User: A loop tryptophan, with two more close by, marks this site on the CBM6 domain of Piromyces mannan endo-1,4-beta-mannosidase A. How does my antibody Fv meet it?

Target: VYYEAEDGKLNGITVFKELSGFSGKGYVGRFENPGNSVTVTVDAPATGMYDLSIIYCANMGQKINSLTVNDQSVGDITFTENTKFETKDVGAVYLNKGKNTIGLVSSWGWMWVDAFVIN

Starting Fv: VH: EVQLVQSGAEVKKPGASVKVSCKASGYTSTRVYTHWVRQAPGQGLEWIGGIVLIIGKAYYRRKFQGRVTMTADTSTSTVYMELSSLRSEDTAVYYCARDHRDTNNPISYLYYWGQGTLVTVSS VL: DVQVTQSPSSLSASVGDRVTITCRSSQSVDDPLYPVKLSWYLHKPGKAPQLLIYDISKRASGVPDRFSGSGSGTDFTLTISSLQPEDFATYYCLQSYPNLTTFGQGTKVEIK

Predicted starting complex, target first:
């Protein structure tokens, strides 16, 4: 299930369309300042573990940004440098039945985020 | 707030190497891009390169690629620049510099500066 | 590499004069993916350089308001509205682009 980043809650970042290969209405960036973030609301059918992936482009070098689940930091995610939107397999996250939040918060940013994917 | 203290002056012969240190005091963070800039006598400021501590990656001006190595010791908040195969035109004052204490991106304004280290290369 | 050209190379001025220094960047700030970041520095012999202006027009902490910066596209200006005795120095623009940073060649401001 795709959760488009541009449909989420944006703090200090905006929607862009200049790069190709995004889904939906665009992608978000640049995560250049402390507190910059995107948060999507995810509806889980049951409490348990779900596989999370992030569709991103880091065309200004390797980046490291913090993953949040239900507004709690669960660790830093390394995004290797690339030139086009690619999938980063983050791993499993624990979600409660019903609404959850998943977010990415700037730590060493200046990257682009298209979507969060929950399976 | 942040102070950058560099190692002392060096006198070297052509062909040798020099390693200059830059220790940060005050607030310490790995979200730091520390730059090296030099000024040769009668010349302007010249950017050499920099090192991003949180990812451990250095970037060098093409002119210096192959002769310069930048490293960091995060436990002591110290960065190093080593320049090899020294020539007389490498005689200069070498500065370290960095952005504000809580930067989180690779684009920097050189807000804090070290005091400078004179490196003299003479035969 | 990104190129930055600065003019003039030197100038002579009196205390109280308005001084204007220009900097031309090879990369436009209007690029939405790769904005050019430009800053201005003052350098006196025997001292470390000092940040004056960042992000084109923002004064660094403690910098007097006689210093101002402006510009867009590839053309940028540092202005000193009323030159003071402590302002005789060499001035540099710096273009900051991800992973690559370039100084202009400098402008020496001398007392007339």

Advisor: All structures and binding effects here are computed predictions, not laboratory measurements. Numbering is sequential along each chain.

Heavy-chain V52 and I54 rest against target W108. Heavy-chain N105, P106 and I107 surround target W110 together with light-chain P35, while light-chain L33 touches target W112.

User: Do heavy-chain K57R and light-chain P32T, L33M and P35V together help, hinder, or neither?

Advisor: They are predicted to hinder greatly, so the starting design stays the baseline. The original light-chain residues contact target E18, L19, R30, W110 and W112, whereas heavy-chain K57 has no consistent partner. The variant cannot be placed reliably, so contacts cannot explain the loss.

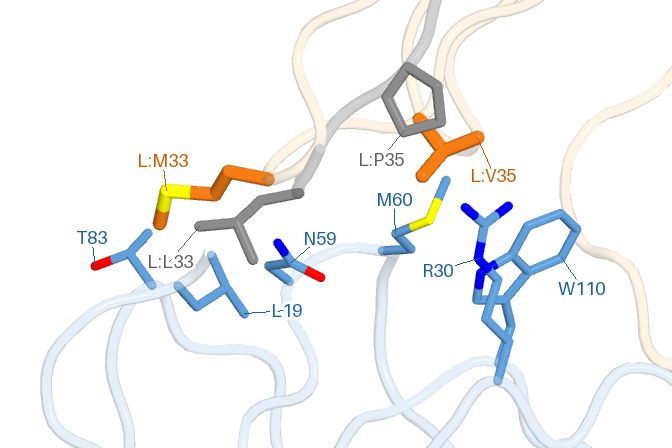
Light-chain L33M and P35V near target L19, R30 and W110, with the old binder overlaid on the new pose, old side chains gray, new ones orange and target residues blue. These views use one predicted model apiece and draw its polar contacts as dashes; only those that persist from model to model count as bonds in the text.

User: Is heavy-chain N105H a downgrade from the baseline?

Advisor: No, it is modelled as a lateral move and is not kept. Histidine still lies against target E32 and W110 but lacks asparagine's hydrogen bond to the E32 backbone. New contacts, including heavy-chain I55 with target W108, may compensate.

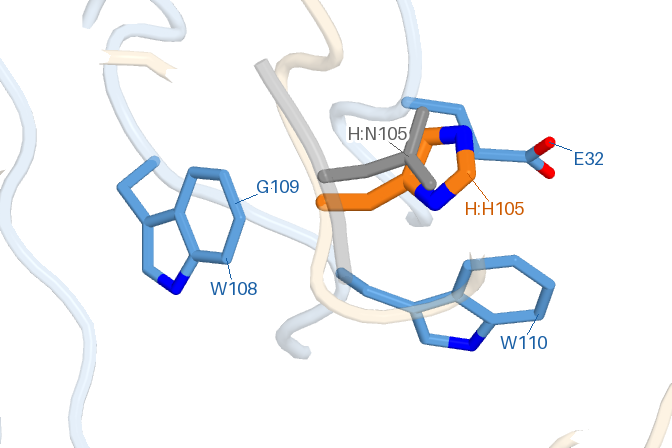
Heavy-chain N105H beside target E32 and W110.

User: Is combining heavy-chain R31K, P106G and I107P neutral for binding?

Advisor: Yes, neutral in the prediction, and the baseline stands. Lysine adds a hydrogen bond to target S107. Glycine, lacking a side chain, nearly loses target W110, while the new proline maintains contact there. Hydrogen bonds to the target's E32 and G109 backbones disappear, so gains and losses may cancel.

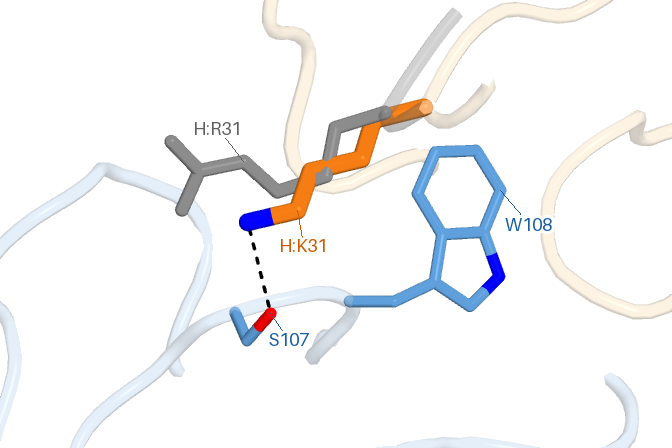
Heavy-chain R31K with target S107 and W108.

User: Does the heavy-chain I54Y variant bind more tightly than the baseline?

Advisor: No, it is predicted to bind less tightly and is dropped. Tyrosine retains target W108 and reaches I64, but heavy-chain I55 loses that same I64. Hydrogen bonds to the target's E32 and G109 backbones also go. The larger ring may crowd its neighbours.

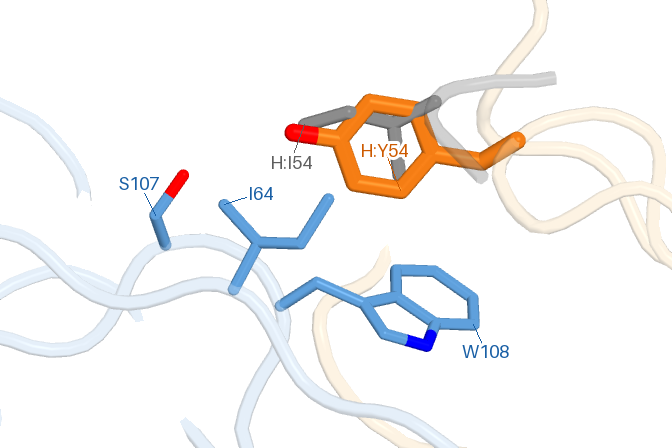
Heavy-chain I54Y near target I64 and W108.

User: Should heavy-chain P106E and I107Y with light-chain P32V be avoided?

Advisor: No, they boost predicted binding and become the baseline. Where proline touched target W110, glutamate forms a salt bridge with target K63 and a hydrogen bond to W108. Tyrosine preserves contact with target W110, and valine adds target F16. Pairing opposite charges plausibly contributes, though no change is tested alone here.

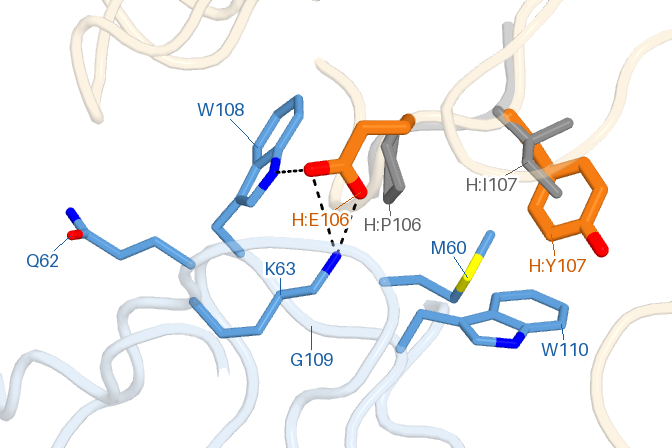
Heavy-chain P106E and I107Y with target K63, W108 and W110.

User: Heavy-chain N105W and Y107M plus light-chain D31W: good idea or bad?

Advisor: Bad; computed binding drops sharply, and the baseline holds. Heavy-chain W105 touches target E32 and W110 without asparagine's hydrogen bond, and methionine loses tyrosine's hold on W110. Light-chain position 31 only grazes target R30 either way, while light-chain L33 loses target W112. Poorer coverage of the tryptophans may be responsible.

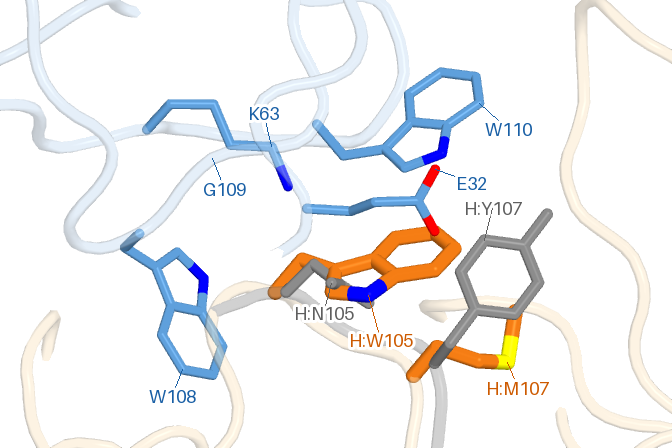
Heavy-chain N105W and Y107M near target E32 and W110.

User: What is the verdict on heavy-chain I54L, N105Y and E106G with light-chain N99L?

Advisor: A large predicted hindrance, so none is kept. Glycine gives up the salt bridge to target K63 and the hydrogen bond to W108. Heavy-chain position 105 shifts from target E32 and W110 toward S107, W108 and G109, and heavy-chain L54 trades target W108 for I64. Light-chain L99 settles against target M60 and W108, apparently without offsetting the disruption.

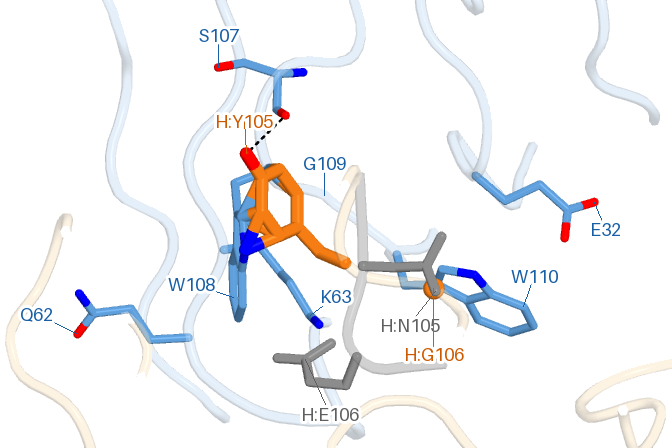
Heavy-chain N105Y and E106G among target K63, S107, W108 and W110.

User: Does heavy-chain I54L with T103S and N105Y count as a downgrade?

Advisor: Yes, a steep one in the prediction, and it is discarded. In the baseline these positions meet or skim target E32, S107, W108 and W110. No dependable arrangement emerges for the variant, leaving the cause unclear.

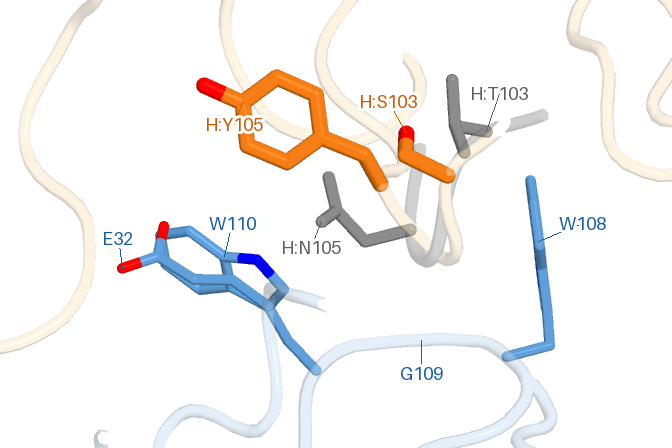
Heavy-chain N105Y and T103S with target E32, W108 and W110.

User: Is heavy-chain E106L a neutral change?

Advisor: No, it is predicted to be detrimental, so glutamate stays. Leucine lies against target M60 and W110 but can neither pair with K63 nor accept a hydrogen bond from W108. This single change suggests that those polar interactions are worth more than the hydrophobic contact replacing them.

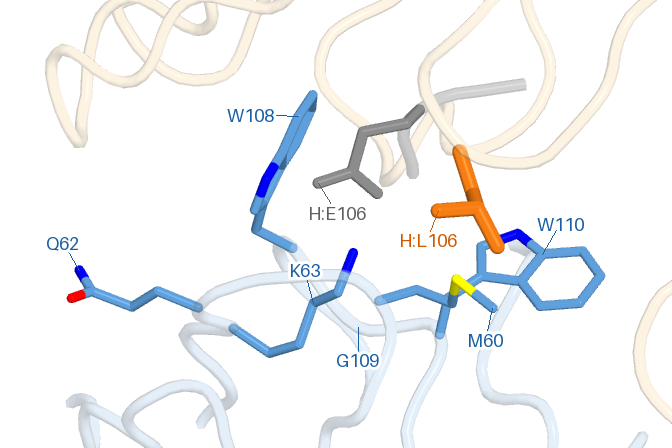
Heavy-chain E106L near target M60, K63, W108 and W110.

User: Does heavy-chain I54L alone tighten binding?

Advisor: No, modelled binding is about as tight, and isoleucine stays. Both side chains rest on target W108. Given the tyrosine result, this position seems to suit a medium-sized aliphatic group, with branching mattering little.

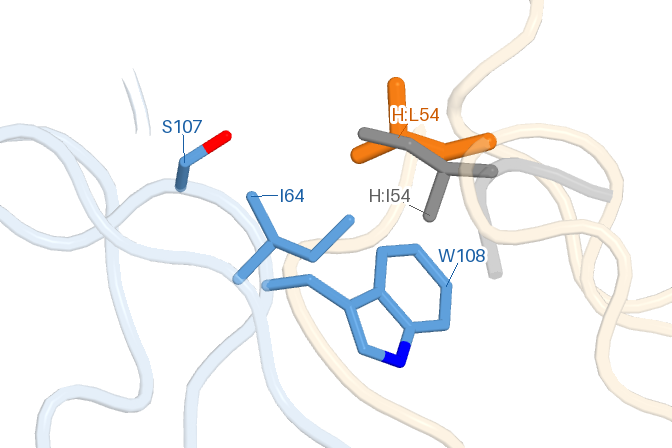
Heavy-chain I54L beside target I64 and W108.

User: Should I avoid heavy-chain N104Q?

Advisor: No, it slightly boosts predicted binding and joins the baseline. Glutamine preserves contact with target E32, N33 and P34, the hydrogen bond to S106 and the backbone pairing with G109. It also touches target S107, perhaps because the extra methylene extends its reach while retaining the amide.

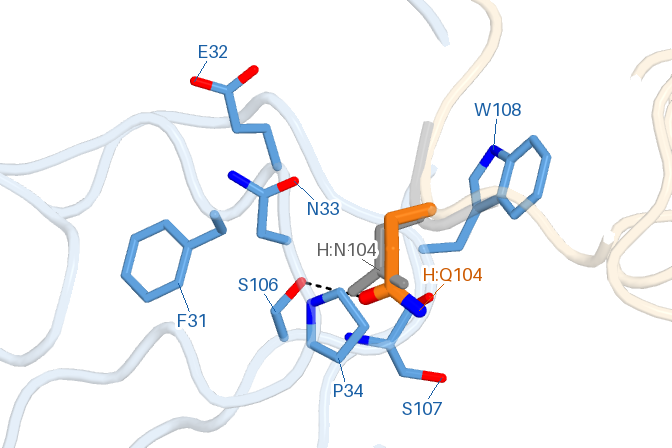
Heavy-chain N104Q among target E32, N33, P34, S106 and S107.

User: Heavy-chain N105Y with light-chain V32P and P98K: good or bad for binding?

Advisor: Neither, really; computed binding holds steady, and the baseline stays. Tyrosine touches target E32 and W110 without asparagine's hydrogen bond. Proline loses target F16 and the bond to R30, and lysine only brushes target M60, which light-chain P35 now contacts. The contacts do not readily explain why these losses cost so little.

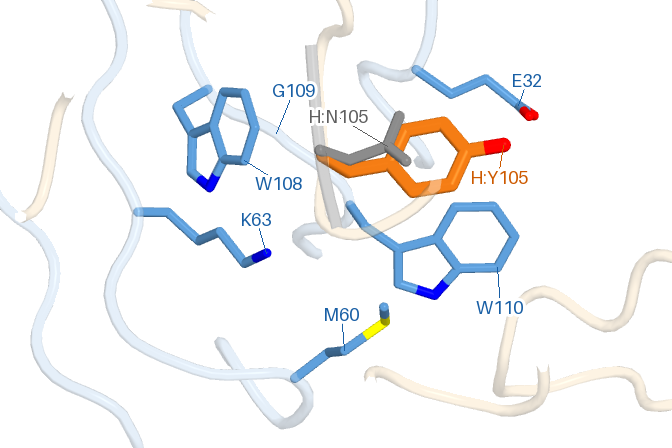
Heavy-chain N105Y near target E32 and W110.

User: Are heavy-chain R31K, I55V and T103S with light-chain V32P a help or a hindrance?

Advisor: A slight predicted help, and all four enter the baseline. Lysine hydrogen-bonds to the backbone of target S107, where arginine bonded to the side chain. Valine keeps target Q62 and I64 and adds W108, which serine also meets more fully than threonine did. Proline gives up target F16. Smaller side chains may fit more snugly around target W108, but the credit cannot be divided.

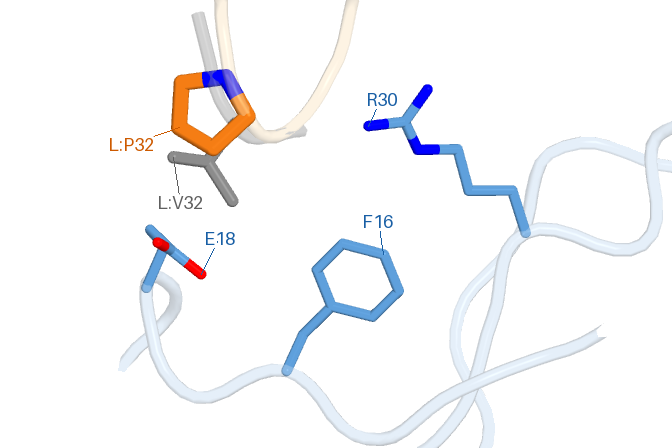
Light-chain V32P beside target F16, E18 and R30.

User: Is heavy-chain Q104T with light-chain Y34L and P35Q a step down?

Advisor: Yes, a predicted downgrade, so it is set aside. Threonine bonds to the target's E32 backbone but loses N33 and S106. Leucine forfeits tyrosine's contacts, including hydrogen bonds to target N59 and W112. Light-chain Q35 gains bonds to target E32 and W110, seemingly too little to compensate.

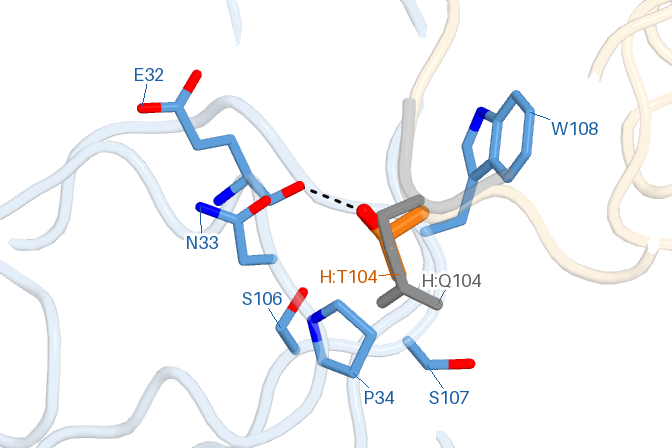
Heavy-chain Q104T with target E32, N33, P34 and S106.

User: Is heavy-chain K31H with light-chain Y34F and P98F neutral?

Advisor: It is probably detrimental to predicted binding, and the baseline stands. Histidine still bonds to target S107. Light-chain F34 keeps ring contacts but, lacking the hydroxyl, loses the hydrogen bonds to target N59 and W112. Light-chain F98 only skims target M60, where proline sat closely. Either loss could matter.

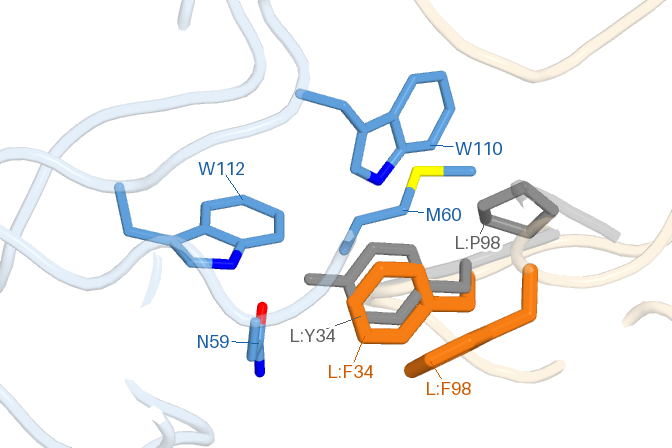
Light-chain Y34F and P98F near target N59, M60, W110 and W112.

User: Which design comes out best overall?

Advisor: The best carries heavy-chain R31K, I55V, T103S, N104Q, P106E and I107Y, with the light chain back at its starting sequence. It is predicted to bind far better than the start, with moderate confidence in its interface.

Final Fv: VH: EVQLVQSGAEVKKPGASVKVSCKASGYTSTKVYTHWVRQAPGQGLEWIGGIVLIVGKAYYRRKFQGRVTMTADTSTSTVYMELSSLRSEDTAVYYCARDHRDSQNEYSYLYYWGQGTLVTVSS VL: DVQVTQSPSSLSASVGDRVTITCRSSQSVDDPLYPVKLSWYLHKPGKAPQLLIYDISKRASGVPDRFSGSGSGTDFTLTISSLQPEDFATYYCLQSYPNLTTFGQGTKVEIK

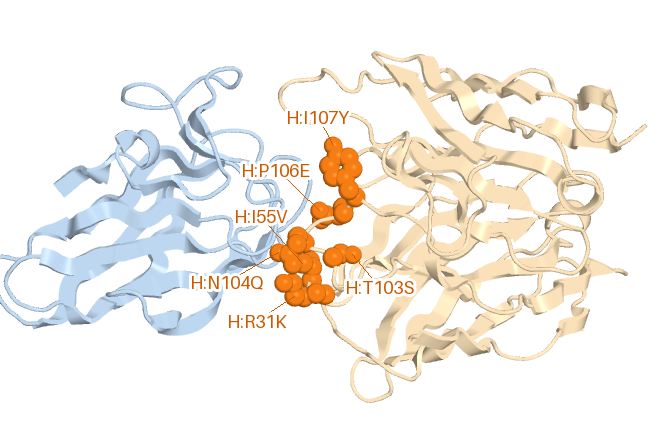
The whole final complex, with the target pale blue, the binder pale orange and side chains that differ from the start as orange spheres.

User: What does this target want from a binder?

Advisor: The predictions favor covering its tryptophans while pairing with the polar groups around them. Single changes support glutamate at heavy-chain 106, facing target K63 and W108, and more modestly glutamine at heavy-chain 104, beside target S106. They also favor isoleucine or leucine over tyrosine at heavy-chain 54.

Combined changes give less direct support for small residues at heavy-chain 55 and 103 against target W108, tyrosine at heavy-chain 107 against target W110, and tyrosine at light-chain 34, bonding to target N59 and W112.

Asparagine is the cautious choice at heavy-chain 105, since aromatic replacements appear in both neutral and much poorer variants. The predictions argue against removing the heavy-chain E106 carboxylate, putting a bulky ring at heavy-chain 54 and, more tentatively, losing the light-chain Y34 hydroxyl.